The target is an SMI1/KNR4 family protein from Pseudomonadota.

Target sequence: MRRYHSHLGRDIVLTGGSARDLAPGQFGVLAIDGGAGGWSVVHKGPDGEVVELNNEMHFELPEEALGFVKELIGLMASEDPAA

Starting nanobody, numbered sequentially along the chain: QVQLVESGGGLVQAGGSLRLSCAASGNIGLFNNMGWYRQTPGSQRELVATIMRRLGIFAGNTNYVDSVKGRFTISGDNAKNTVYLQMSSLKPEDTAVYYCNLFILVAPTLSRYNYWGQGTQVTVSS

Modelled complex:
């Protein structure tokens, strides 16, 4: 089951599936082994390339992973010099 | 420029303890992980332990390889940008070169960088 979040104009997809559930530009919170292996955080770029954002560190709970992505998005918005 | 200063390795008998430290200097940004990997001759480096740093502070999120869980503890000192690995109940199988690792995520571009220390030998004798 996919859940969709929006934070500061950026899309975050929480899914038990894979990065295939992401559209280009979206952030993902992906279950590992159905959640038993934790939750990873990723970004799908405009070319479709999926990048893990937290290297080999996974979150125990999806809410923690979502919080990490929201914090990252907030920093991206505050560091944009065009603003 | 980013620099890592490792210390704390050495020779210890099985069942003993060691404490490794790794201090990061330079501009490491606000989102990074620090920790240790270890390597024996003829093998690839393996993750030992990492701790997350978010918005400039160590947030308590940690990850360990299964073989060290319950024996090793990673912690951070926010004021010093330093992480510590407390290694207890050491076994001969823990013998390796331990490398400090700093992973940096640059927020605006989502660029990822890895930096490595020079390594410190840990030898556990039976």

All structures and changes in binding described here are computed predictions, not measurements.

The first round makes the swap P108R in the binder's CDR3, where the proline rests against target Glu79. With P108R, the binder may well bind more avidly than the starting design. Arg108 only grazes target Met76, Asp80, Pro81 and Ala83, but binder Ala107 gains a backbone hydrogen bond to target Ala83 and contact with Leu72, while binder Leu55 reaches target Leu75. Removing the rigid proline may let the loop settle against the target's tail. This variant becomes the parent sequence, on which further swaps are made.

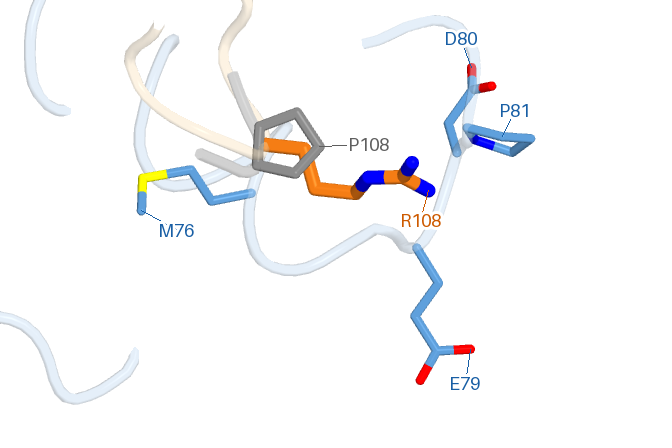
P108R beside target Met76, Glu79, Asp80 and Pro81, with the old side chain gray, the new one orange and target residues blue. Here and below, any dashes link polar atoms that lie close in one sampled model; the description keeps to bonds found in a majority of the models.

The next round combines L30R+F103W+R108T. Binder Leu30 touches target Leu75, Phe103 lies along target Leu53, Asn54 and Asn55, and Arg108 skims the target's tail. The variant is predicted to perform like the parent sequence and is not kept. Arg30 and Trp103 retain the same partners, Thr108 brushes target Met76, and binder Asn33 and Leu105 lose some contacts. The swaps may be individually neutral or may offset one another.

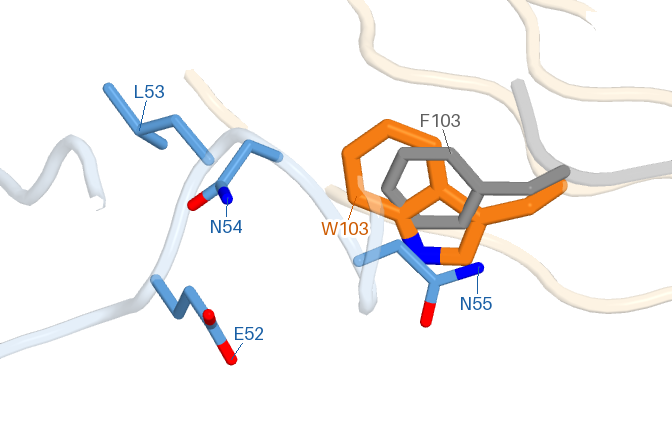
F103W beside target Glu52, Leu53, Asn54 and Asn55.

I51W+R54I alters CDR2, where Ile51 grazes target Met57 and Arg54 lies against target Phe68 while forming a salt bridge with Glu71. Predicted affinity is diminished versus the parent sequence. Trp51 makes no lasting contact, and Ile54 scarcely reaches target Glu71. The lost salt bridge is a plausible cause, although this round does not separate the swaps.

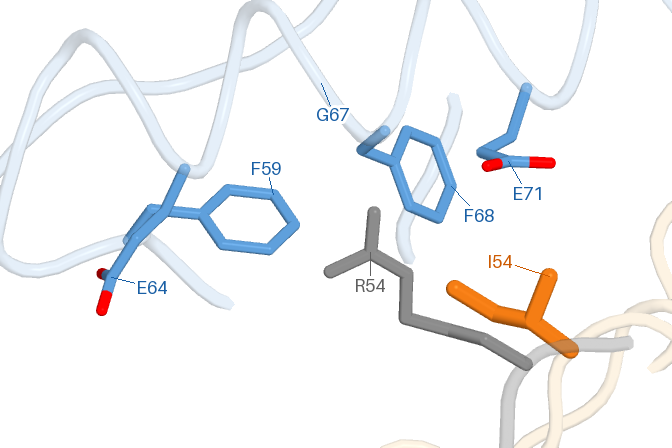
R54I with target Phe59, Glu64, Gly67, Phe68 and Glu71.

A107D replaces a binder alanine that nestles against target Leu72, Leu75 and Ala83. The modelled outcome for binding is a steep decline. Asp107 keeps only target Leu75 and loses the backbone bond to Ala83. A carboxylate is probably costly to bury beside leucines, and a new salt bridge from binder Arg108 to target Glu79 does not compensate.

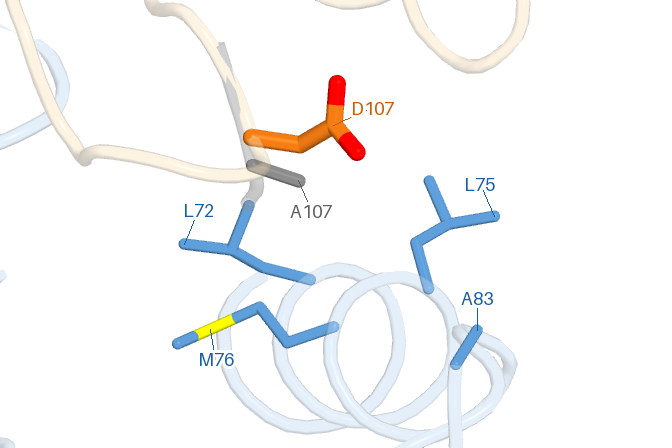
A107D with target Leu72, Leu75, Met76 and Ala83.

In CDR1, G29T adds a side chain where glycine just reaches target Ala82. With this swap, the binder may well bind just as before, and the parent sequence stands. Thr29 meets target Ala83 while binder Ala107 loses target Leu72, which suggests an even trade.

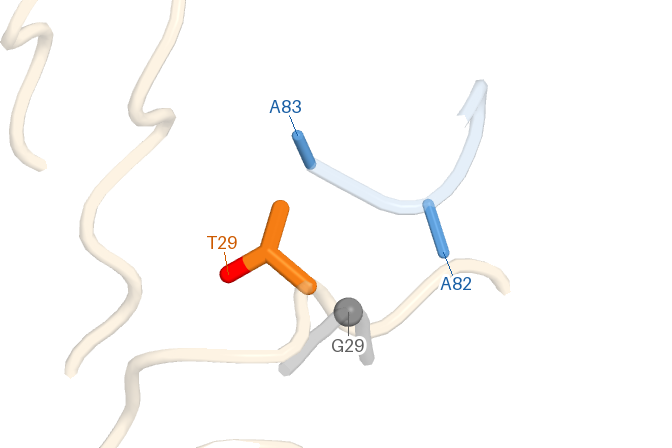
G29T near target Ala82 and Ala83.

F103W+V106I changes two CDR3 residues: Phe103, which covers target Leu53 through Asn55, and Val106, which brushes target Ala83. The binder bearing them is predicted to outperform the parent sequence, and both swaps are carried forward. The new side chains keep the same partners. Binder Arg108 settles against target Ala83, while binder Asn33 loses a hydrogen bond to target Asn54 and binder Leu105 leaves target Phe68. The larger side chains may fill space better, but the contacts do not clearly explain the gain or assign it to either swap.

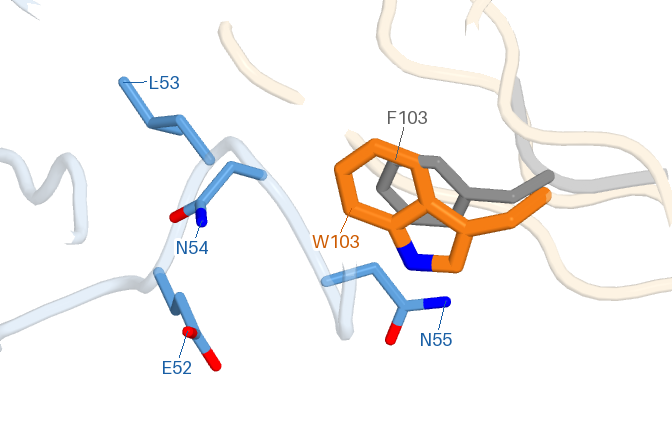
F103W alongside target Glu52, Leu53, Asn54 and Asn55.

R54W exchanges only the binder arginine that contacts target Phe68 and pairs with Glu71. Computed affinity falls below that of the parent sequence. Trp54 spreads over target Gly67, Phe68 and Glu71 but cannot form the salt bridge, so charge appears to matter more here than covered surface.

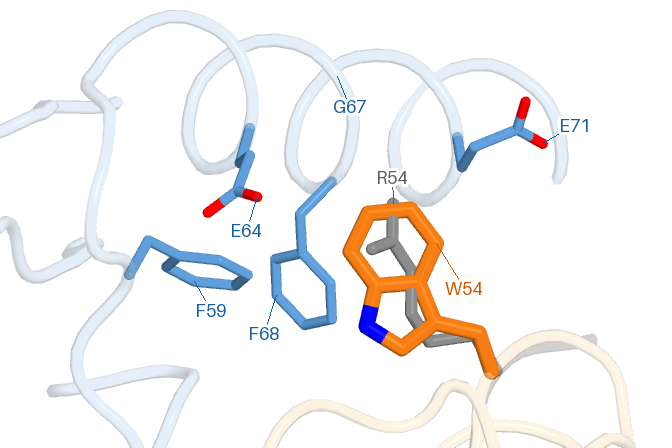
R54W with target Phe59, Glu64, Gly67, Phe68 and Glu71.

The following swap is M52R, at a binder methionine lying among target Met57, Phe59 and Phe68. The predicted outcome for binding is a decline. Arg52 keeps the first two partners and hydrogen-bonds to the backbone of target Met57, but gives up Phe68. Binder Asn63 also loses its bond to the backbone of target Glu56. This hydrophobic patch probably suits an uncharged side chain better.

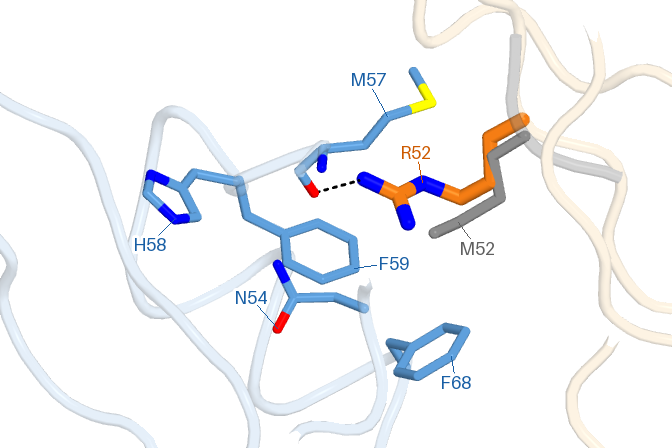
M52R with target Asn54, Met57, His58, Phe59 and Phe68.

T50N+L55I+A107T involves binder Thr50, which grazes target Met57; Leu55, which touches target Glu71 and Leu75; and Ala107, which sits against target Leu75 and Ala83. With these swaps, the binder is expected to bind far less avidly. Asn50 makes only glancing contacts, and Ile55 loses target Leu75. Thr107 trades its partners for target Leu72 and a hydrogen bond to Asp80. Branching near the backbone may fit poorly around target Leu75, though no single swap can be blamed.

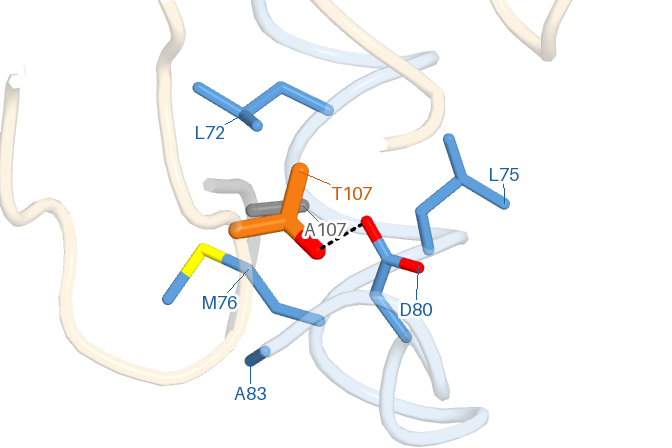
A107T with target Leu72, Leu75, Met76, Asp80 and Ala83.

R54Y returns to the binder arginine facing target Phe68 and Glu71. In the prediction, this variant underperforms the parent sequence by a wide margin. Tyr54 touches both residues without a salt bridge, and binder Leu30, Phe31 and Arg108 each lose a contact. As with tryptophan, an aromatic ring seems unable to replace the positive charge.

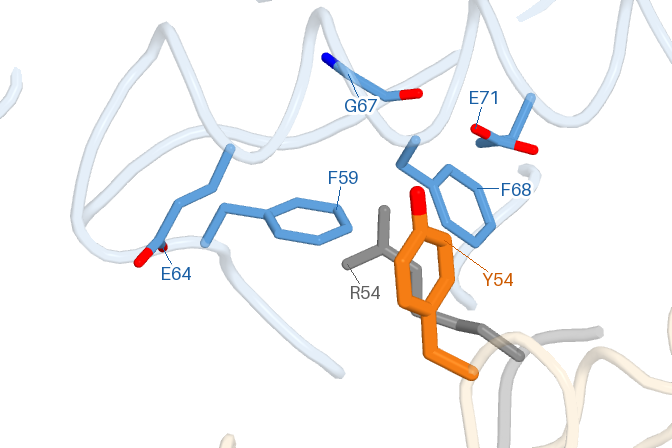
R54Y with target Phe59, Glu64, Gly67, Phe68 and Glu71.

The next round applies L55G+W103F+I104V. Binder Leu55 leans on target Glu71 and Leu75, Trp103 covers target Leu53 through Asn55, and Ile104 has no stable partner. Modelled affinity is reduced relative to the parent sequence. Gly55 loses touch with the target, Phe103 keeps the tryptophan's partners, and Val104 stays out of contact. The missing leucine is a likely contributor, although the smaller ring at position 103 may also matter.

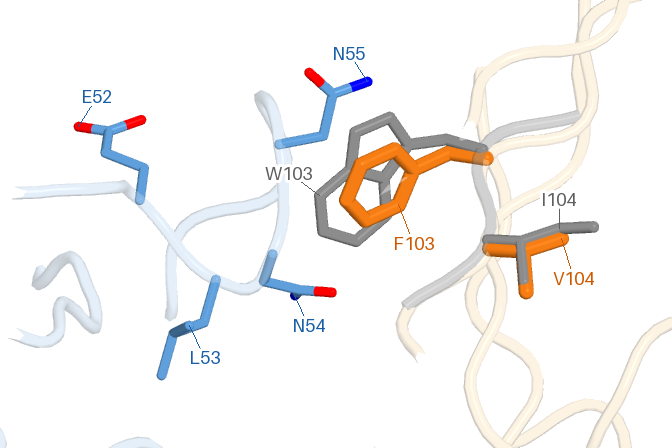
W103F+I104V with target Glu52, Leu53, Asn54 and Asn55.

L30K+I57N+N114Y changes binder Leu30, which touches target Leu75 and Ala82, along with two residues that make no persistent contact. The computed outcome for binding is an improvement. Lys30 keeps the leucine's partners and adds a salt bridge to target Asp80. Tyr114 lies against target Asn55 and hydrogen-bonds to it, while Asn57 remains off the interface. Either new interaction could account for the gain, and all three swaps enter the parent sequence.

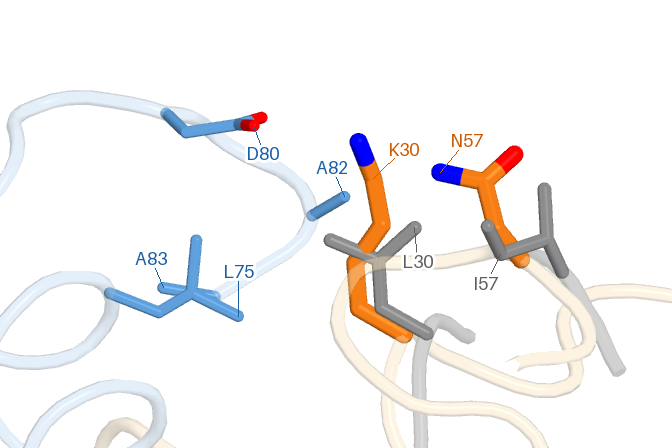
L30K+I57N with target Leu75, Asp80, Ala82 and Ala83.

F31I+Y114V replaces two binder aromatics: Phe31, seated among Phe68, Glu71, Leu72 and Leu75 of the target helix, and Tyr114, bonded to target Asn55. With this pair, the binder may well bind much less avidly. Ile31 reaches only target Leu75, Val114 makes no lasting contact, and binder Lys30 slips off target Leu75. The shorter side chains apparently cannot span the surfaces that the rings cover.

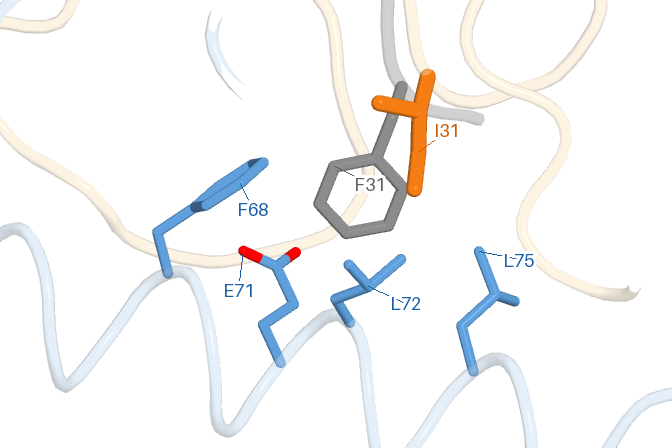
F31I with target Phe68, Glu71, Leu72 and Leu75.

L105F+I106Y+R112K falls within CDR3, where Leu105 contacts target Leu53 and Leu72, Ile106 brushes target Ala83, and Arg112 rests on target Val51. The resulting binder is predicted to fall far short of the parent sequence. Each new residue keeps its predecessor's partners, but binder Asn63, Trp103 and Leu110 lose target Met57, Asn54 and Phe27, respectively. Added bulk may displace the loop, though the responsible swap is unclear.

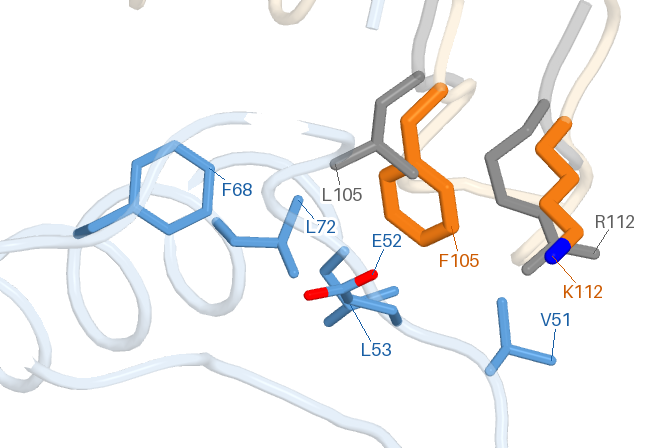
L105F+R112K with target Val51, Glu52, Leu53, Phe68 and Leu72.

R108A+Y114E removes the binder tyrosine at target Asn55 and an arginine that now hydrogen-bonds to the backbone of target Ser78, Asp80 and Ala83. Predicted affinity is lower than that of the parent sequence. Ala108 only skims target Met76, Glu79 and Asp80, and Glu114 finds no steady partner. Hydrogen bonds lost at either site probably contribute.

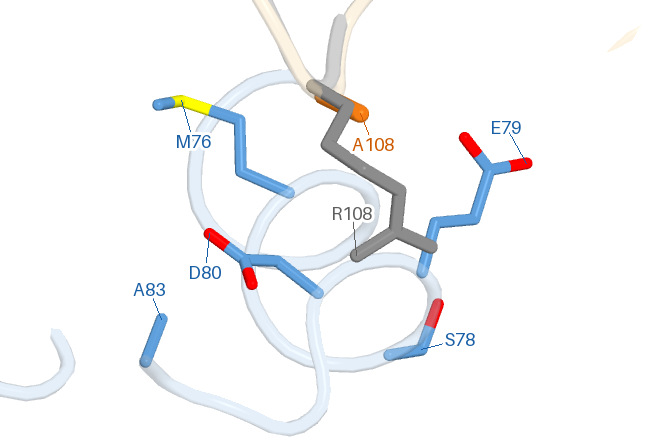
R108A with target Met76, Ser78, Glu79, Asp80 and Ala83.

F31E+R54G alters two binder residues that both engage target Phe68 and Glu71, with Phe31 also touching target Leu72 and Leu75. The modelled result is a large decline in binding. Glu31 retains only target Leu75, Gly54 loses contact, and the binder shifts, bringing its Phe58 onto target Met57 and Phe59. Losing both the ring and the salt bridge likely loosens the hold on the helix, and the new acid may repel target Glu71.

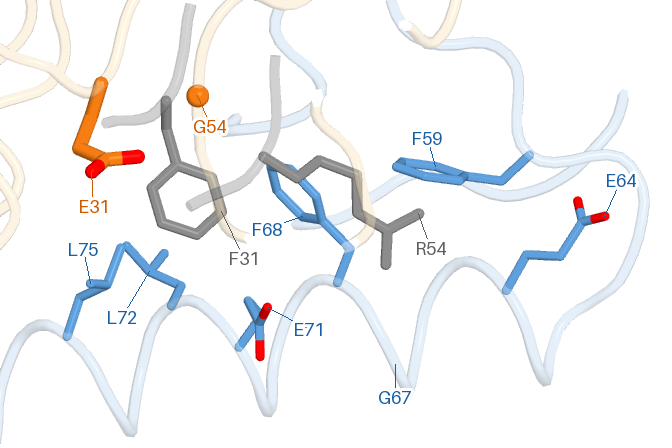
F31E+R54G with target Phe59, Glu64, Gly67, Phe68, Glu71, Leu72 and Leu75.

G29S+T50I+L55V acts on binder Gly29, now without a stable contact; Thr50, at the edge of target Met57; and Leu55, against target Glu71 and Leu75. With these swaps, the binder is expected to bind far less avidly. Ser29 grazes the target's tail and Ile50 presses on target Glu56 and Met57, but Val55 hardly reaches target Glu71. Binder Phe58 gains contacts, whereas binder Asn33, Arg54 and Asn63 lose some. Extra bulk at position 50 and shorter reach at 55 may together unseat CDR2.

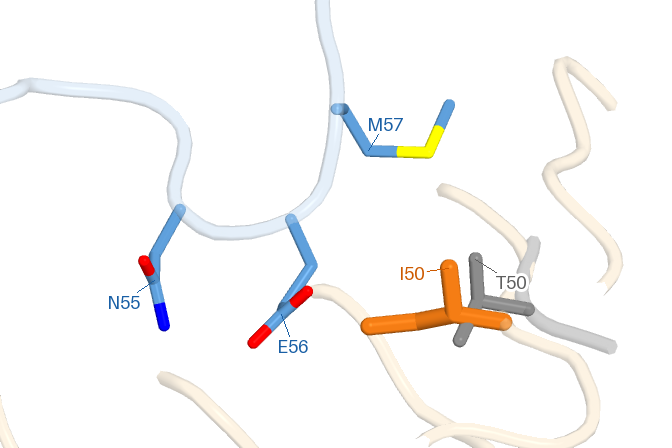
T50I with target Asn55, Glu56 and Met57.

T50V puts a methyl group in place of the hydroxyl on the binder threonine bordering target Met57. The binder bearing it is predicted to underperform the parent sequence. Val50 lightly touches target Glu56 and Met57, and binder Asn63 loses contact with the latter. Since the two side chains are similar in shape, the hydroxyl may matter, although the contacts show no direct role for it.

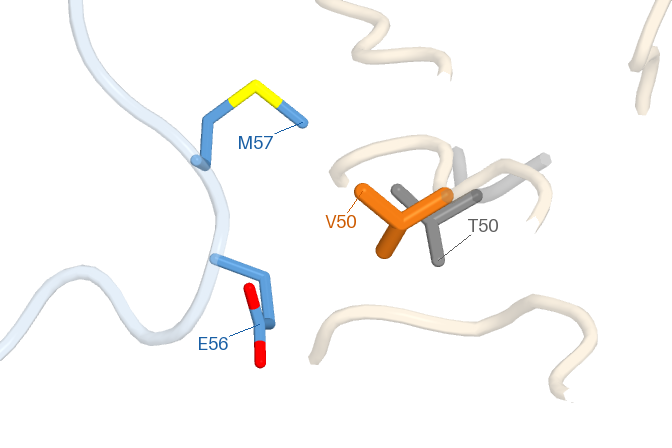
T50V with target Glu56 and Met57.

The best design overall carries L30K+I57N+F103W+V106I+P108R+N114Y. It is predicted to bind far better than the starting nanobody, and its interface is modelled with confidence.

Final sequence: QVQLVESGGGLVQAGGSLRLSCAASGNIGKFNNMGWYRQTPGSQRELVATIMRRLGNFAGNTNYVDSVKGRFTISGDNAKNTVYLQMSSLKPEDTAVYYCNLWILIARTLSRYYYWGQGTQVTVSS

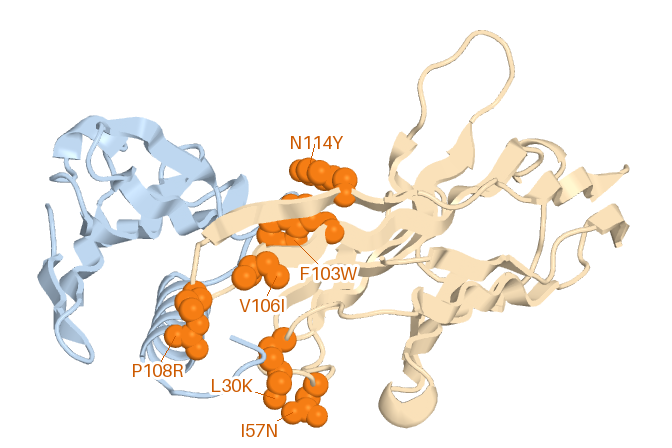
The final complex, with the target pale blue, the binder pale orange and side chains that differ from the start shown as orange spheres.

The predictions favor a binder that covers the hydrophobic face of the target helix, at Phe68, Leu72 and Leu75, and places positive charges by the neighboring acids. On the binder, this means an aromatic Phe31, a flexible nonpolar Met52, the full reach of Leu55, a small Ala107, and Arg54 paired with target Glu71. Single swaps support the choices at positions 52, 54 and 107, as well as threonine at 50, while the evidence for 31 and 55 comes from combinations.

Around that core, the predictions favor binder Arg108 along the backbone of the target's tail. They also favor the combinations that place Lys30 by target Asp80, Trp103 over target Leu53 through Asn55, and Tyr114 on target Asn55. Binder Leu105 and Leu110 supply nonpolar contact with target Leu53 and Leu72, and binder Asn33, Tyr37 and Asn63 supply hydrogen bonds to target Asn54 and Glu56. The swaps to avoid are those that put charge at binder position 52 or 107, remove it from 54, or shorten 31 or 55. Adding aromatic bulk at 105 and 106 also looks risky.